The target was ribosomal protein S18-alanine N-acetyltransferase from Gemmatimonadota.

Target sequence: MGSVARGDIALPRRFMTAPLFAIRPTTADDVPAMASIEALAFSDPWPATSFHELLAHPFSRMATAVDDSGGIIGYCIMLQAADEAEIANIATAPGIRRRGVGARLLDDAIAAGTEAGVASMFLEVRESNAAARALYSSRGFVAVGRRRGYYRRPLEDALVLRRDVTAFE

Starting minibinder sequence: MLTPRELFERKLREMFEEFKKVYKEKGEAAADEIIFKWMEYDPEDDMFSMKVAEDVTVGIAAGAMYELAEEFLEEIKEEEKQ

Modelled complex:
């Protein structure tokens, strides 16, 4: 027998203070913070009642990003219909620095959609949002359409992006 | 009900058990590969992530993960001196 039994490995002391975040399923308690992030991220934000309605909807998947203190730092809403899904909202808190939260939320949605049998994923993005477009492109989303004047305040076209599972992937 | 940090703690204990075994059998370079076996690495944001439960994923900056591994390795090396 060694001095350390299976399951008794002592983690380094730094573990207790190592900064983490987590992606987990959204709960009703998250909605006030999500609505606050939504109001800061979008010029035409959804009301809190919309988030509650989506939580109850059988074909919605909502994920929340949380920091170590349990603070809500981002979220993603995906709506599935048959073998297609739409990422309806993805947002991060403005004070969150480059910790890859948006990328992890997107990857979580893609993995969940793939597990659920989704063949195609769609989203809309402001044409001017270069950072979001770069993220989506890096995950295999490509432009397939345009909706003129889709966004307000300011008025702007949306690009419609699509991601498919391919036989080669 | 475990918190995301507690779930990660359990997974890290499993990973570090394998890390320690591989270090003793094959040395430090092989042990370092165990981290990449258990975790996803994204070079664009220098971040590791791990699925710690069916629907829970944890993210950690690569620098923080390397510091954890270095500290653990130092503890292994101290054990070998006894």
């Amino acid at each position: 027998m060694g001095s350390v039994a299976r399951g008794d490995i002592a983690l380094p002391r730094r573990f207790m203070t190592a900064p983490l975040f987590a992606i987990r399923p959204t709960t009703a308690d998250d909605v006030p913070a999500m609505a606050s992030i939504e109001a800061l991220a979008f010029s035409d934000p959804w009301p809190a009642t919309s988030f509650h309605e989506l939580l109850a909807h059988p074909f919605s998947r909502m994920a929340t990003a949380v920091d170590d203190s349990g603070g809500i730092i981002g979220y993603c809403i995906m709506l599935q219909a048959a073998d297609e899904a739409e990422i309806a909202n993805i947002a991060t808190a403005p004070g969150i620095r480059r910790r890859g939260v948006g990328a992890r939320l997107l990857d979580d949605a893609i993995a969940a959609g793939t597990e659920a049998g989704v063949a195609s994923m769609f989203l809309e993005v402001r044409e001017s949002n270069a950072a979001a477009r770069a993220l989506y492109s890096s995950r295999g989303f490509v432009a397939v359409g345009r909706r003129r004047g889709y966004y307000r305040r300011p008025l702007e076209d949306a690009l419609v992006l699509r991601r498919d599972v391919t036989a080669f992937e | 009900m475990l918190t995301p940090r507690e779930l990660f703690e359990r997974k890290l204990r499993e990973m570090f058990e394998e890390f320690k075994k591989v270090y003793k059998e094959k040395g430090e370079a092989a042990a370092d590969e165990i981290i990449f076996k258990w975790m996803e690495y994204d070079p664009e944001d220098d971040m590791f992530s791990m699925k710690v439960a069916e629907d829970v994923t944890v993210g950690i900056a690569a620098g923080a993960m390397y510091e954890l591994a270095e500290e653990f390795l130092e503890e292994i090396k101290e054990e070998e001196k006894q």

All structures here were predicted, and every judgment of binding was computed from them rather than measured.

The first variant put methionine in place of Arg5 and tryptophan in place of Glu79. Arg5, in the binder's first helix, had hydrogen-bonded to the backbone of target Phe15 and Ala18, rested against Phe15 and Leu20, and formed a salt bridge with target Asp68. Glu79, in the third helix, had no lasting contact. Computed binding went down, and the starting design remained the running best. Met5 lay against target Leu20 and Asp68, while Trp79 found no steady partner. Methionine lacks arginine's charge and hydrogen-bond donors, a loss that probably outweighed gains elsewhere, including a salt bridge from binder Asp55 to target Arg61.

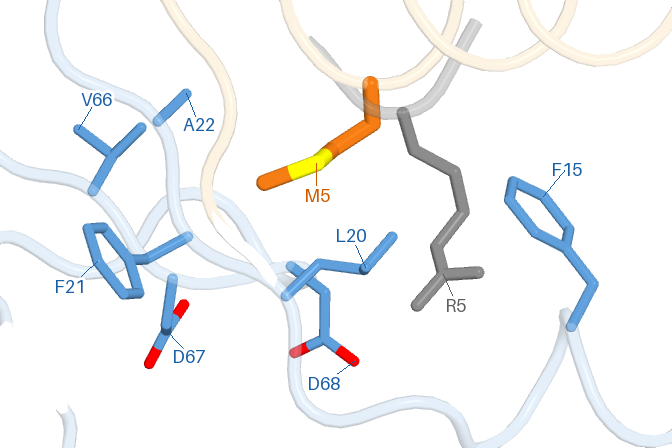
Methionine (orange) in place of Arg5 (gray), with target residues including Phe15, Leu20 and Asp68 in blue. Dashes in these pictures mark polar contacts in a single prediction; some don't hold up in repeat predictions, and the text doesn't count them.

Next came proline in place of Lys51 and alanine in place of Gly59. Lys51, in the second strand, had no steady contact, whereas Gly59, in the third, paired its backbone with that of target Phe21. This was a far poorer predicted binder and was dropped. It could not be placed reliably on the target. Proline lacks a backbone amide hydrogen and may have disrupted the binder's sheet, though the two replacements were not separated.

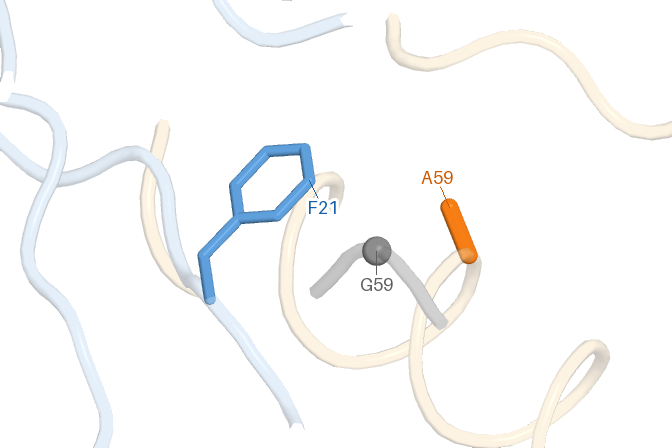
Alanine in place of Gly59 beside target Phe21, overlaid on the earlier design's pose.

The third variant had tryptophan in place of Ser49 and tyrosine in place of Leu68. Ser49, in the second strand, had grazed target Arg104, and Leu68, in the third helix, had sat against target Arg14 and Phe15. The pair was expected to hurt greatly and was not kept. No dependable binding arrangement emerged. Either aromatic ring might have been too bulky for its site.

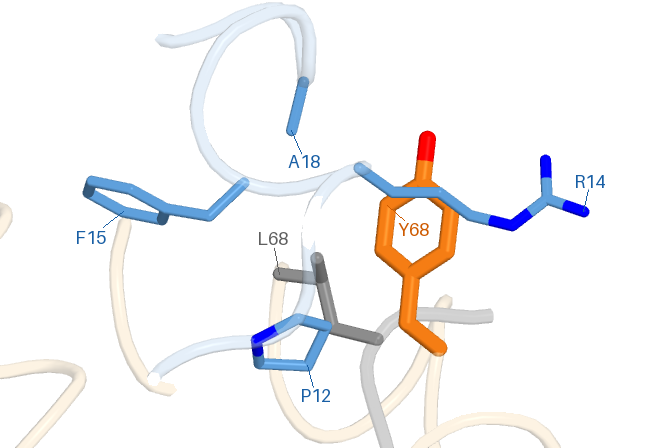
Tyrosine in place of Leu68, overlaid on the earlier pose near target Pro12, Arg14 and Phe15.

Isoleucine in place of Met47 was then combined with threonine in place of Glu71. Met47, in the second strand, had touched target Phe21 and Arg99. Glu71, in the third helix, had met target Pro12, hydrogen-bonded to the backbone of Arg13 and formed a salt bridge with Arg14. The variant was expected to be a weaker binder and was set aside. Ile47 retained only target Arg99 and Thr71 only Pro12, while contacts along the binder's first helix rearranged. Losing glutamate's charge and reach was a plausible cause, although position 47 may have contributed.

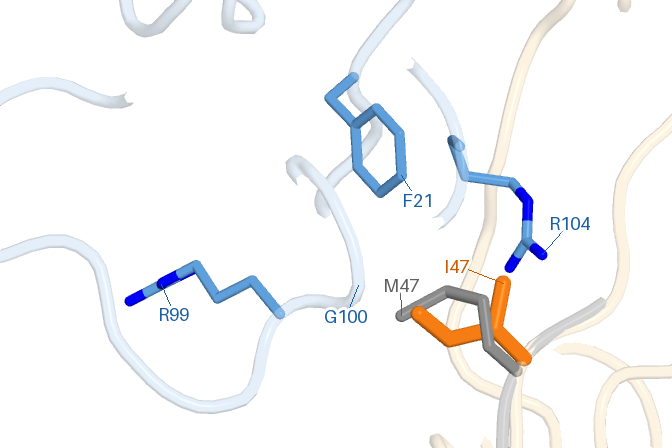
Isoleucine in place of Met47, with target Phe21, Arg99, Gly100 and Arg104.

The fifth variant placed methionine in place of Leu12 and isoleucine in place of Phe16. Both original residues, in the first helix, had leaned on target Leu11, and Leu12 also met target Phe15. Computed binding fell sharply, so the starting design stood. There was no trustworthy complex to inspect. Since both replacements were still hydrophobic, side-chain shape may have mattered, either at the interface or within the binder's own core.

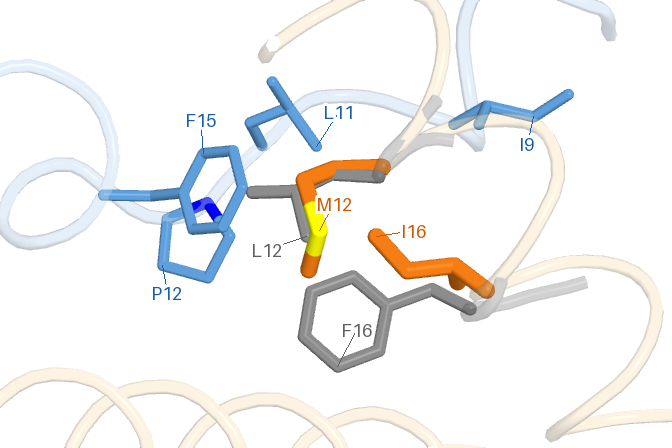
Methionine in place of Leu12 and isoleucine in place of Phe16, near target Ile9, Leu11, Pro12 and Phe15.

Lysine in place of Glu17 came with valine in place of Leu68. Glu17, in the first helix, had touched target Ile9, and Leu68 had contacted target Arg14 and Phe15. Computed binding went up, and this became the running best. Lys17 kept the Ile9 contact and added a salt bridge to target Asp8. Val68 retained leucine's partners and added target Pro12, while binder Glu71 gained a hydrogen bond to the backbone of target Arg14. The new charge pair could have helped, or the smaller valine could have let the helix settle closer.

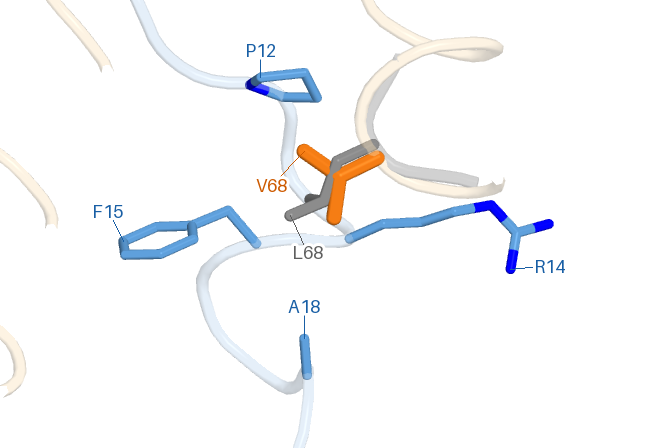
Valine in place of Leu68, with target Pro12, Arg14, Phe15 and Ala18.

The seventh variant added isoleucine in place of Val56 and alanine in place of Gly59, both in the third strand. Val56 had only brushed target Ala22, Ile23 and Arg24, and Gly59 had bonded to the backbone of target Phe21. It was expected to be a much weaker binder, and neither replacement was retained. Its position on the target was uncertain, so contacts could not explain the result or apportion it.

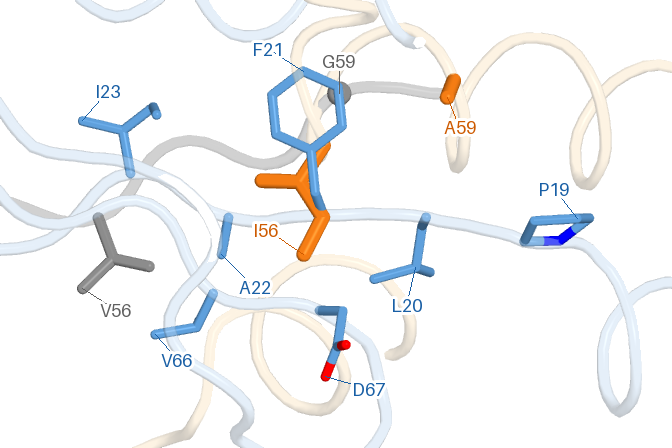
Isoleucine in place of Val56 and alanine in place of Gly59, overlaid on the earlier pose along target Pro19 to Ile23.

Glutamate in place of Lys17 was then paired with isoleucine in place of Met47. Lys17 had touched target Ile9 and formed a salt bridge with Asp8, and Met47 had rested on target Phe21. This was a better predicted binder and became the running best, now differing from the start by Ile47 and Val68. Glu17 still touched Ile9 but sat near the like charge of Asp8, and Ile47 only skimmed target Arg99, Gly100 and Arg104. These contacts did not explain the gain. The result did suggest that the Asp8 bridge was dispensable, and that Thr71 had been the liability when Ile47 first appeared.

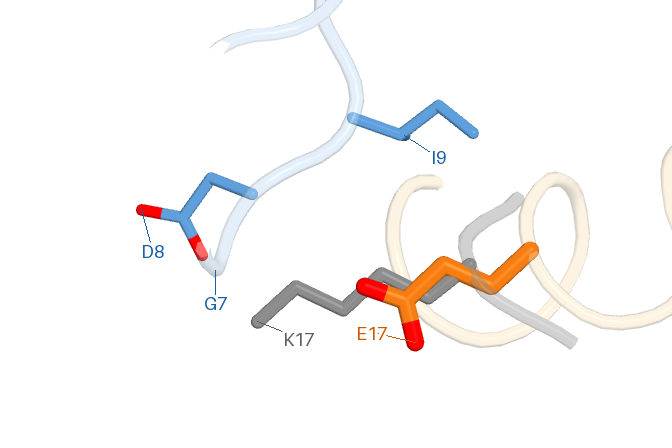
Glutamate in place of Lys17, beside target Gly7, Asp8 and Ile9.

The ninth variant carried histidine in place of Glu67 and aspartate in place of Glu75, both in the third helix. Glu67 had formed a salt bridge with target Arg14, while Glu75 had scarcely reached target Ala10 and Pro12. Computed binding dropped steeply, and the pair was discarded. No reliable complex was predicted. Histidine, being mostly neutral, would probably have forfeited the attraction to Arg14, though it was not tested alone.

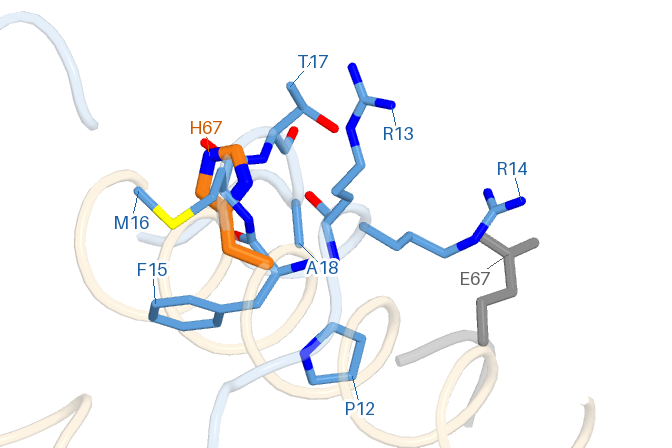
Histidine in place of Glu67, overlaid on the earlier pose near target Pro12 to Ala18.

Methionine was next put in place of both Arg5 and Gly59. Arg5 had held target Phe15, Ala18, Leu20 and Asp68, and Gly59 had paired with target Phe21. The combination was expected to hurt badly, leaving the running best unchanged. Met59 made backbone bonds to target Leu20 and Phe21 and also reached Ala22, Ile23 and Arg104, but the binder shifted. Met5 made only glancing contacts, binder Phe8 lost target Phe15, and binder Glu9 lost both Leu11 and Phe15. Extra contact along the strand apparently could not compensate for loosening the first helix.

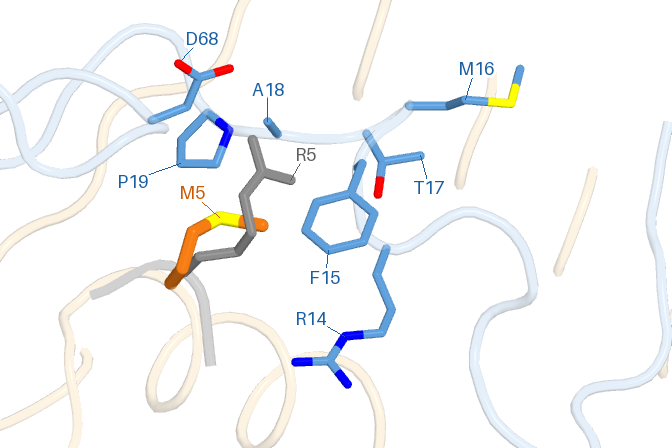
Methionine in place of Arg5, with target residues including Arg14, Phe15, Ala18 and Asp68.

The eleventh variant introduced tryptophan in place of Ile60 and serine in place of Glu79. Ile60, in the third strand, had lightly touched target Ala18 and Pro19, and Glu79 had no steady partner. It was a far poorer predicted binder and was not carried forward. Yet Trp60 lay against target Phe15, Ala18 and Leu20, and binder Glu44 gained a salt bridge to target Arg139. The contacts did not account for the decline, a reminder that touching more need not mean fitting better.

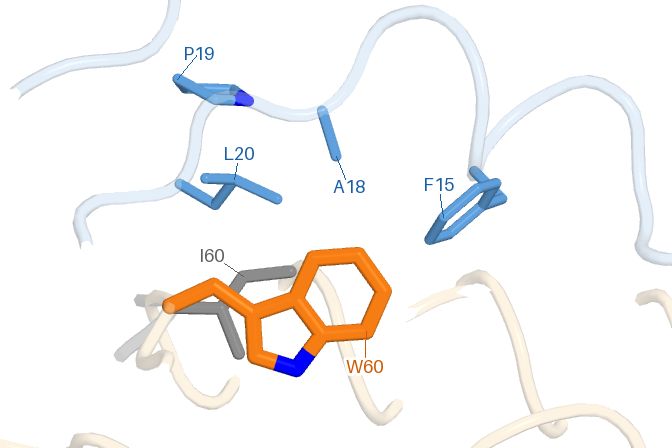
Tryptophan in place of Ile60, among target Phe15, Ala18, Pro19 and Leu20.

Methionine in place of Arg5 was also tried with alanine in place of Val58. Arg5 had bonded to target Phe15, Ala18 and Asp68, and both it and Val58, in the third strand, had pressed against target Leu20. Computed binding went far down, and the running best stood. The binder had no well-defined placement. Removing arginine's polar bonds while trimming the cover over Leu20 may have loosened helix and strand together.

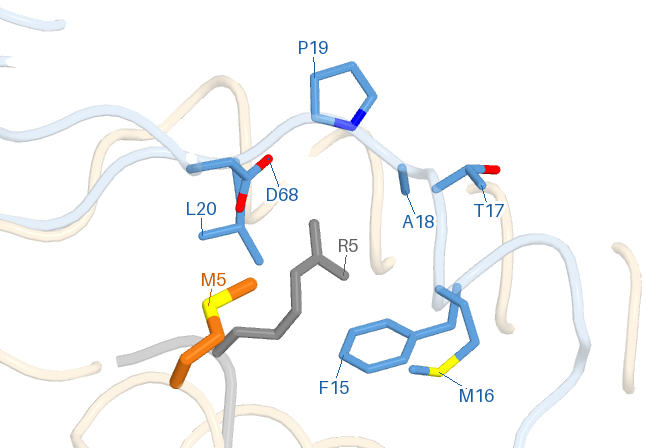
Methionine in place of Arg5, overlaid on the earlier pose near target Phe15, Ala18, Leu20 and Asp68.

The thirteenth variant had leucine in place of both Arg5 and Val68. Arg5 had the same partners as before, and Val68 had nestled against target Pro12, Arg14 and Phe15. This was expected to be a much weaker binder and was rejected. No convincing complex emerged. Leu68 had been compatible with the starting interface, whereas every variant lacking Arg5 had fared worse, making the missing arginine the likelier cause.

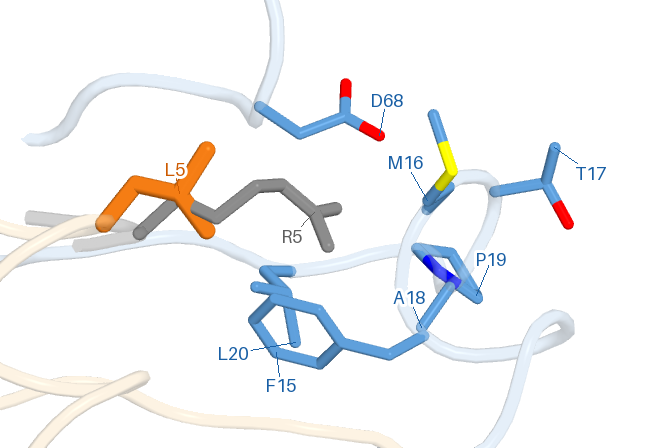
Leucine in place of Arg5, with target residues including Phe15, Ala18, Leu20 and Asp68.

Next came glutamate in place of Lys21 and alanine in place of Gly59. Lys21, in the binder's first helix, had no lasting contact, and Gly59 had made its backbone bond to target Phe21. The pair was expected to help, and both replacements entered the running best. Ala59 preserved that bond and added contact with target Phe21 and Arg104, while Glu21 found no steady partner. The methyl group may have filled a small gap. However, alanine here had twice appeared in far poorer predicted binders, so its value may have depended on the accompanying residues, and an indirect effect of Glu21 remained possible.

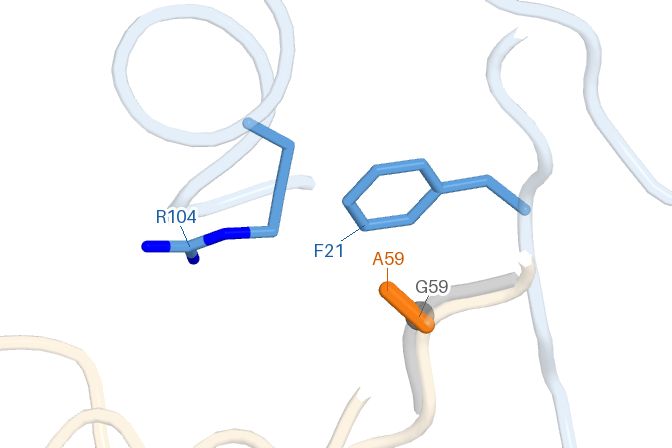
Alanine in place of Gly59, with target Phe21 and Arg104.

The fifteenth variant put methionine in place of both Ile47 and Glu75. Ile47 had grazed target Phe21, Arg99, Gly100 and Arg104, and Glu75 had brushed target Ala10 and Pro12. Computed binding fell markedly, so neither was kept. Met47 settled on Phe21 and Met75 on Ala10 and Pro12, but binder Asp42 and Glu67 no longer lay closely against target Arg104 and Arg14, respectively. The new nonpolar contacts may have come at the expense of the fit around these arginines.

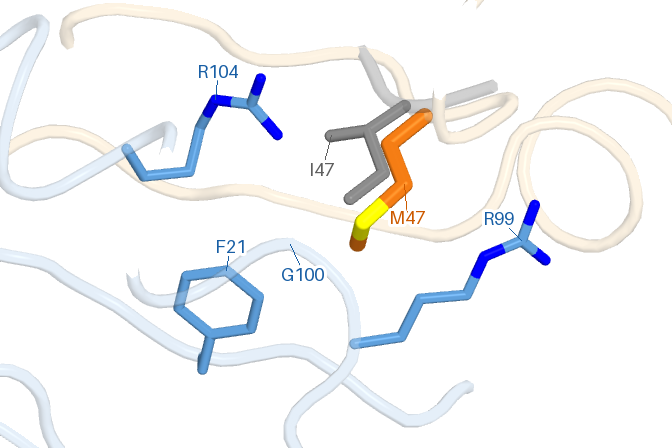
Methionine in place of Ile47, with target Phe21, Arg99, Gly100 and Arg104.

Glycine in place of Asp46 was then combined with methionine in place of Ile47. Asp46, in the second strand, had no steady target contact, and Ile47 had only skimmed target Phe21, Arg99, Gly100 and Arg104. This was a much poorer predicted binder and was dropped. It could not be positioned with confidence. Since Met47 had been accommodated earlier, flexible glycine may have destabilized the strand, though its effect was not isolated.

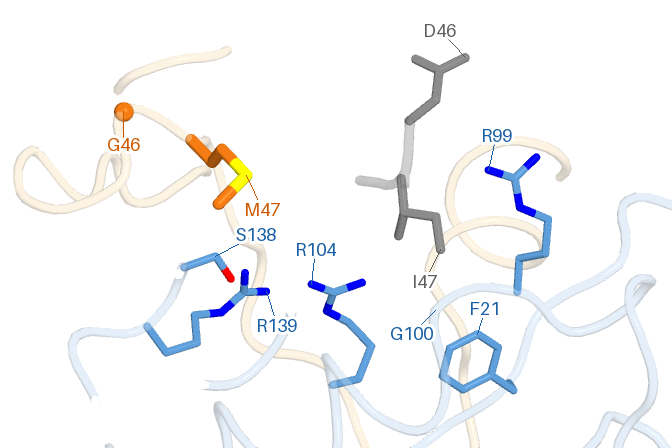
Glycine in place of Asp46 and methionine in place of Ile47, overlaid on the earlier pose near target Phe21, Arg99, Arg104 and Arg139.

The best design overall was the fourteenth variant, expected to be a far stronger binder than the start, with a confidently predicted interface. It carried glutamate in place of Lys21, isoleucine in place of Met47, alanine in place of Gly59 and valine in place of Leu68.

Final sequence: MLTPRELFERKLREMFEEFKEVYKEKGEAAADEIIFKWMEYDPEDDIFSMKVAEDVTVAIAAGAMYEVAEEFLEEIKEEEKQ

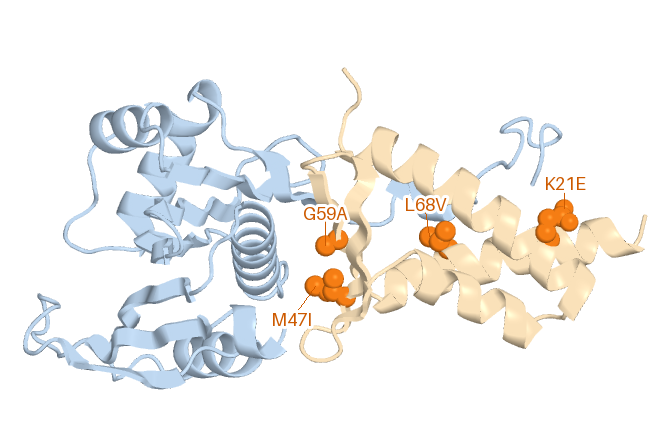
The whole final complex, with the target pale blue, the binder pale orange and side chains that differ from the start as orange spheres.

The predictions favored a binder that held the target's stretch from Ile9 to Leu20 with two helices and paired a strand with the segment that followed. In the first helix, that meant arginine at position 5, bonding to the target backbone and Asp68, and hydrophobic Phe8, Leu12 and Phe16 covering target Leu11, Phe15 and Leu20. In the third helix, it meant compact Val68 and aromatic Phe72 around target Pro12, with Glu67 and Glu71 meeting target Arg14. Binder Thr57 and Ala59 paired with the backbone of target Ile23 and Phe21, and Val58 between them covered target Leu20. The binder's acidic Asp42 and Asp45 engaged target Arg104, with Asp42 also reaching Arg139, and the later designs did best with isoleucine at binder position 47.

The predictions disfavored variants that removed Arg5 or either glutamate facing target Arg14, reshaped binder Leu12 and Phe16, added large side chains at binder positions 49, 59, 60 or 68, or put proline or glycine into the second strand. Because replacements always came in pairs, these preferences were best supported where they recurred, above all in keeping Arg5.